# Reshaping an antibody against a bacterial STAS domain

The starting design is an antibody Fv, made of a VH and a VL domain, and it has no reliably predicted way of sitting on its target, a bacterial STAS domain-containing protein. All structures and binding effects here come from computation, with nothing measured in the lab.

Target: MGHFQVDIQFADDVAIFKTSGYINDLGGEKIEKQCEDVLREGYRKVIINLSDSPIINSIGISILIGIVDRINKAEGNVFFTNVTNSNSRVFDFMGLSKYAPIFRTVEDAVRHVSGQA

Starting design: VH: EVQLQESGPSLVKPSQTLSLTCSVTGDLLLLLLLSWIRKFPGNKLEYMGYILEDGSTNYHPSLKSRISITRDTSKNQHYLQLSSVTTEDTATYYCANFFGLYWGEGTLVTVSA VL: DIVLTQSPATLSVTPGDSVSLSCRASQSVGIRLHWYQQKSHESPRLLIKYVSTRQSGIPSRFSGSGSGTDFTLSINSVETEDFGMYFCQQIYSKTITFGGGTKLEIK

Residues are numbered sequentially along each chain. Antibody residues are labelled VH or VL, and the rest belong to the target. Each variant is compared with the parent sequence, the best design up to that point.

## VL R32F

VL R32, in CDR-L1, has no dependable contacts to begin with. Trading its positive charge for an aromatic ring is predicted to weaken binding. The pose remains uncertain, so contacts cannot say why.

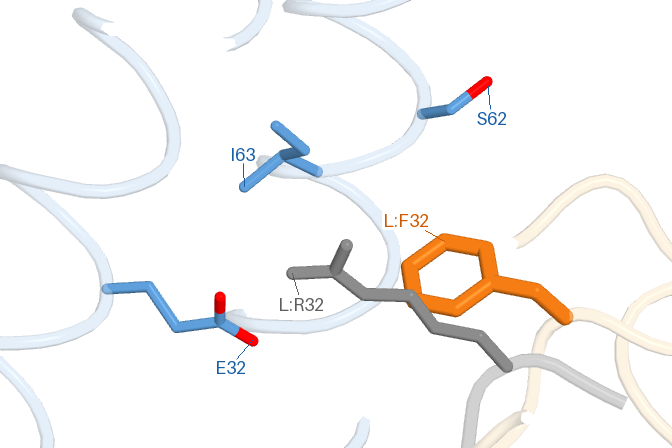
VL R32F near target E32, S62 and I63, with the old side chain gray, the new one orange and target residues blue. These views use one predicted model apiece and draw its polar contacts as dashes; the text counts only contacts that most of the models share.

## VL T53H

This swap puts histidine in place of VL T53, a CDR-L2 residue with no established partner. The variant comes out behind in the prediction, and its placement is just as unclear.

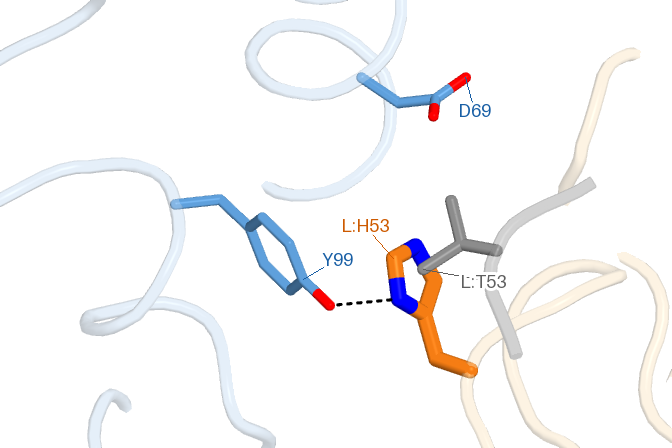
VL T53H with target D69 and Y99.

## VL K94Y

VL K94 in CDR-L3, also without known contacts, becomes tyrosine. The change is expected to hurt. It removes a positive charge, but without a settled pose there is no telling whether that matters.

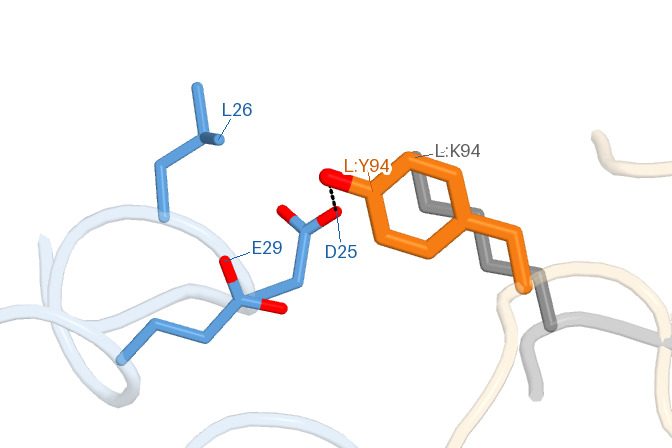
VL K94Y with target D25, L26 and E29.

## VH L52G / VL R32D/I91Y

These swaps remove a CDR-H2 side chain, reverse a CDR-L1 charge and add a ring to CDR-L3, all at positions with undefined contacts. Together they are predicted to impair binding. No trustworthy pose emerges, and no single swap can be blamed.

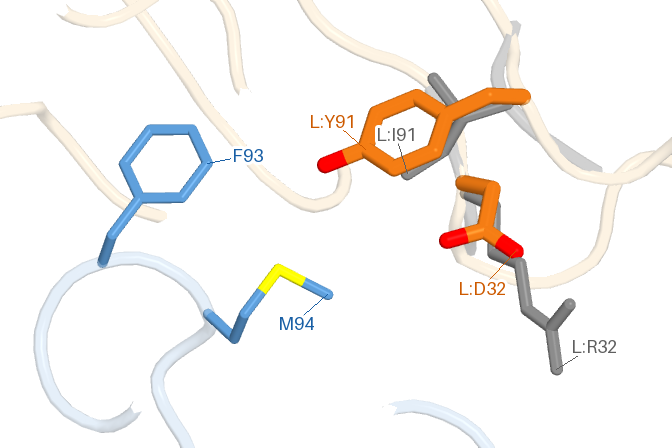
VL R32D/I91Y with target F93 and M94, the old binder laid onto the new pose.

## VH Y50I/D54I / VL K94R

Here CDR-H2 takes on isoleucines while CDR-L3 trades lysine for arginine. None of the old residues has a reliable partner. The combination comes out behind in the prediction, again with no clear pose to explain it.

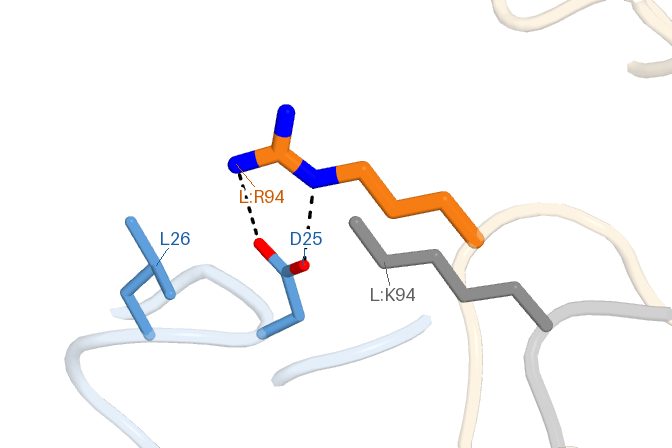
VL K94R with target D25 and L26.

## VL G30Y

VL G30 in CDR-L1 has no side chain and no assigned contact. Tyrosine here is predicted to improve binding, and this variant becomes the parent sequence.

There is now a pose to read: VL Y30 lies against target E32 and E36 and hydrogen bonds to E36. A ring tipped with a hydroxyl can both pack against a glutamate and bond to its carboxylate, which may give the loop a foothold.

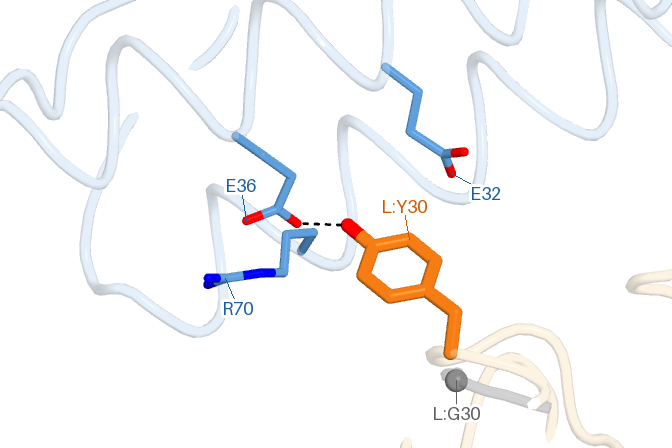
VL G30Y with target E32, E36 and R70.

## VH L33G

VH L33, in CDR-H1, rests against target S58. Cutting it back to glycine is predicted to strengthen binding, so the swap is kept.

The backbone of VH G33 now hydrogen bonds to S58. VH L29 reaches S86, VH L32 meets V90 and VH D54 hydrogen bonds to Y22, while VL Y30 lets go of E36. The leucine was probably keeping the heavy-chain loops from settling close to the target.

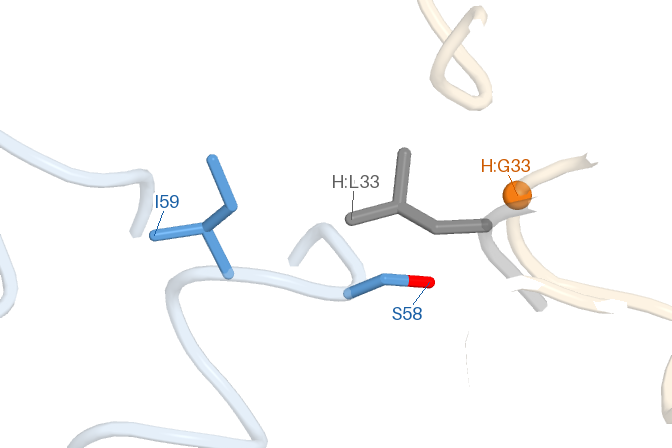
VH L33G with target S58 and I59.

## VH F99Q

VH F99 in CDR-H3 nestles among target S58, I61, S62 and M94. Replacing it with glutamine is expected to hurt.

The glutamine hydrogen bonds to S58 and touches F93 and M94, but leaves I61 and S62. Nearby, VH L32 takes over the backbone bond to S58 from VH G33, and VH E53 stops packing there. A flexible, polar amide seems a poor substitute for a ring in this partly hydrophobic spot.

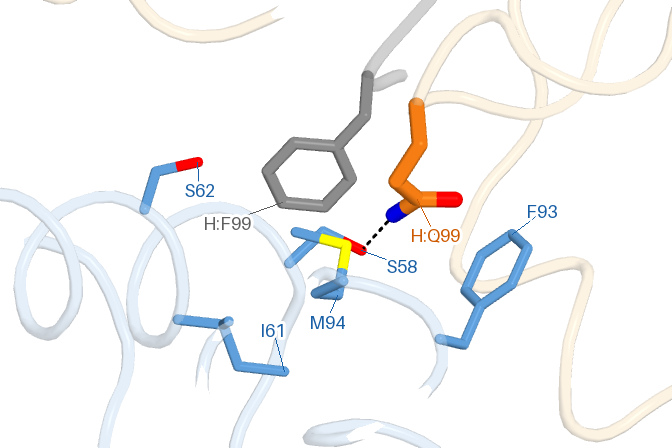
VH F99Q with target S58, I61, S62, F93 and M94.

## VL R32L

In the current parent sequence, VL R32 forms a salt bridge with target E32. Leucine in its place is predicted to weaken binding.

It only grazes S62, and VL K49 loses its hydrogen bond to the M94 backbone. A short, nonpolar side chain probably has little to offer these polar neighbours.

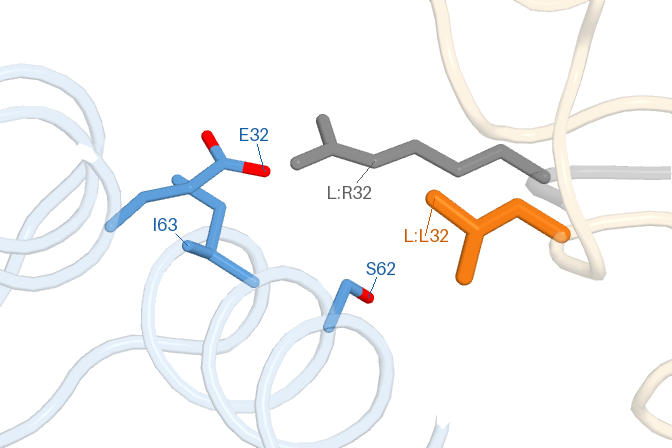
VL R32L with target E32, S62 and I63.

## VL Y50F

VL Y50 in CDR-L2 hydrogen bonds to target S62, including its backbone, and leans on I65. Phenylalanine, the same ring without the hydroxyl, comes out ahead in the prediction and joins the parent sequence.

VL F50 packs against S62 and I65. VH L32 gains contact with F93 and M94 and replaces VH G33 in bonding to S58, while VH Y50 leaves I59 and VL K49 loses its bond to M94. Dropping the hydroxyl may allow a closer hydrophobic fit that outweighs the lost hydrogen bonds.

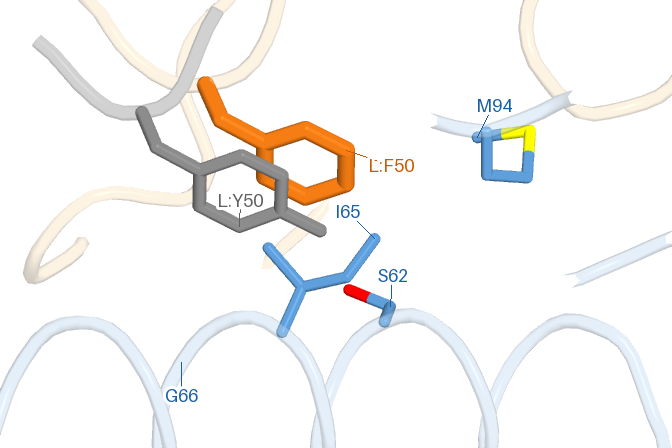
VL Y50F with target S62, I65, G66 and M94.

## VH L52V

VH L52 sits against target I59. Shortening it to valine is predicted to impair binding. The valine still touches I59, and VH Y50 returns there too, so the contacts do not account for the result.

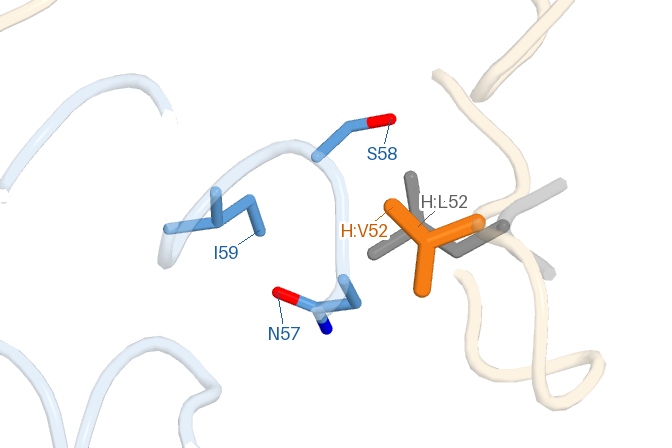
VH L52V with target N57, S58 and I59.

## VL I31M

VL I31 in CDR-L1 packs against target G66 and D69. With methionine here, the variant comes out behind in the prediction.

The longer side chain keeps D69 but exchanges G66 for K73, and VL K49 recovers its bond to M94. Compact isoleucine may fit better against the flat helix surface that a glycine provides.

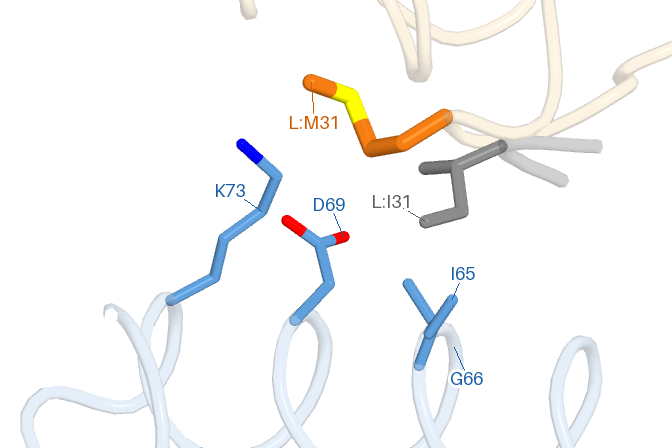
VL I31M with target I65, G66, D69 and K73.

## VH F99G

This swap removes the whole side chain of VH F99, which contacts target S58, I61, S62 and M94. It is predicted to weaken binding sharply.

The glycine makes no lasting contact with the target. Since glutamine also falls short, the ring's bulk and hydrophobic surface both appear to matter.

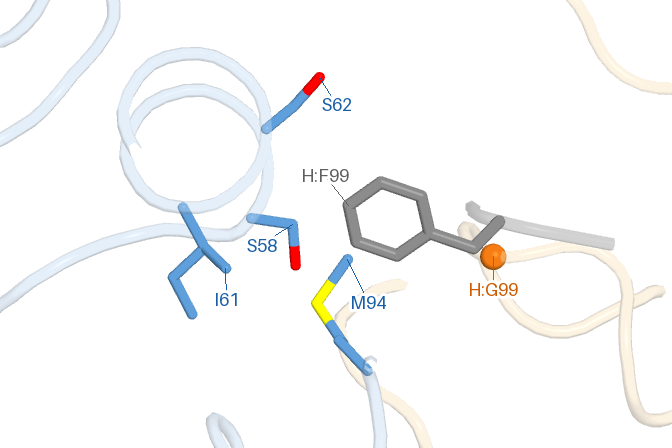
VH F99G with target S58, I61, S62 and M94.

## VH L52W / VL R32F/I91L

Beforehand, VH L52 packs on target I59, VL R32 pairs with E32 and touches I63, and VL I91 just brushes S62. Changing them to tryptophan, phenylalanine and leucine is expected to hurt badly.

The pose itself becomes uncertain. Crowding by the new rings or loss of the charge could be responsible, but the effects cannot be separated.

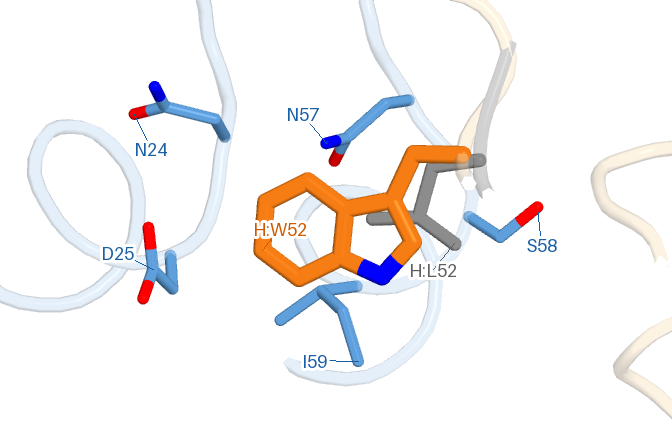
VH L52W with target N24, D25, N57, S58 and I59.

## VH L29R/L30N/F99Y

VH L29 covers target S86, R89 and V90, VH L30 touches F93, and VH F99 contacts S58, I61, S62 and M94. With arginine, asparagine and tyrosine in these positions, the variant comes out far behind in the prediction.

VH R29 keeps only R89, a like charge, and VH N30 finds no stable partner. VH Y99 bonds to the S58 backbone but gives up S62, and VH L32 leaves M94. Added polarity along a largely hydrophobic surface is a plausible cause, though no swap is tested alone.

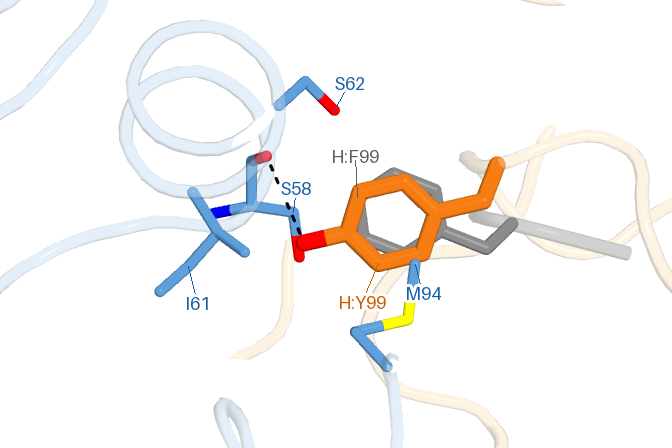
VH F99Y with target S58, I61, S62 and M94.

## VH L30V/Y102W / VL R32K

VH L30 and VH Y102 both rest on target F93, while VL R32 forms its salt bridge with E32 and touches I63. Switching to valine, tryptophan and lysine is predicted to improve binding, and all these swaps are kept.

VH V30 spans R89, V90 and F93, as VH L29 withdraws from the target. VH W102 stays on F93, and VL K32 hydrogen bonds to S62 instead of pairing with E32. VH L32 gains I61, VL F50 gains M94, and VH G33 bonds to S58 again. Better hydrophobic packing may explain the gain, but the credit belongs to the set.

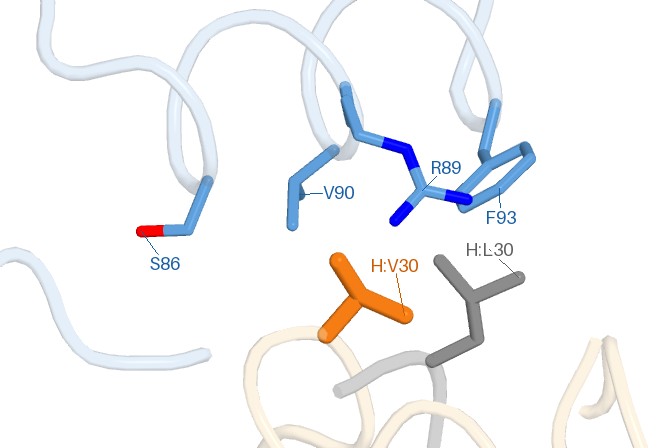
VH L30V with target S86, R89, V90 and F93.

## The resulting design

The best design carries VH L30V/L33G/Y102W and VL G30Y/R32K/Y50F. It comes out far ahead of the start in the prediction, with a confidently modelled interface, although VL Y30 is no longer among its contacts.

Final design: VH: EVQLQESGPSLVKPSQTLSLTCSVTGDLLVLLGLSWIRKFPGNKLEYMGYILEDGSTNYHPSLKSRISITRDTSKNQHYLQLSSVTTEDTATYYCANFFGLWWGEGTLVTVSA VL: DIVLTQSPATLSVTPGDSVSLSCRASQSVYIKLHWYQQKSHESPRLLIKFVSTRQSGIPSRFSGSGSGTDFTLSINSVETEDFGMYFCQQIYSKTITFGGGTKLEIK

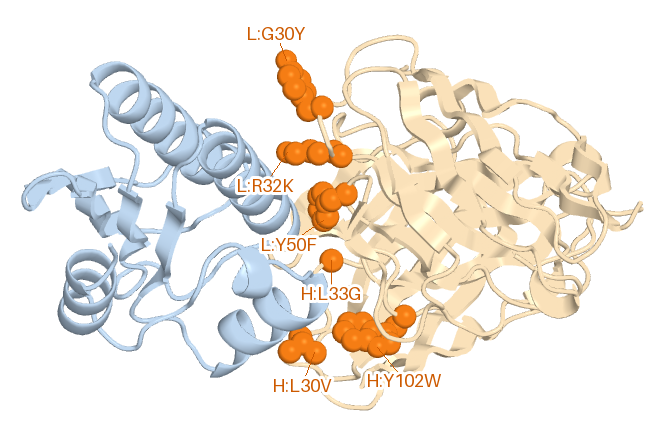
The whole final complex, with the target pale blue, the binder pale orange and side chains that differ from the start as orange spheres.

## What this target wants

The predictions favor hydrophobic cover for the helical surface formed by target I59, I61, I65, V90, F93 and M94. Phenylalanine at VH 99 has the clearest support, and phenylalanine is preferred to tyrosine at VL 50. Around them, VH V30 and VH W102 meet F93, VH L32 covers I61 and V90, VH F98 and VH L52 lie on I59, and VH L101 touches M94. VL 31 does better with isoleucine than methionine.

Target S58 appears to need room, with glycine at VH 33 bonding through its backbone and VH E53 adding hydrogen bonds. Other polar partners complete the modelled interface: VH D27 with R89, VH D54 with Y22, VL K94 with D25 and VL K49 with the F93 backbone. VL 32 seems to suit a long, positively charged side chain, even without a salt bridge to E32.

The predictions argue against glycine or glutamine at VH 99, shortening VH L52, hydrophobic residues at VL 32 and, more tentatively, polar residues at VH 29 and VH 30. On this surface, they tend to favor close hydrophobic packing over an extra hydrogen bond.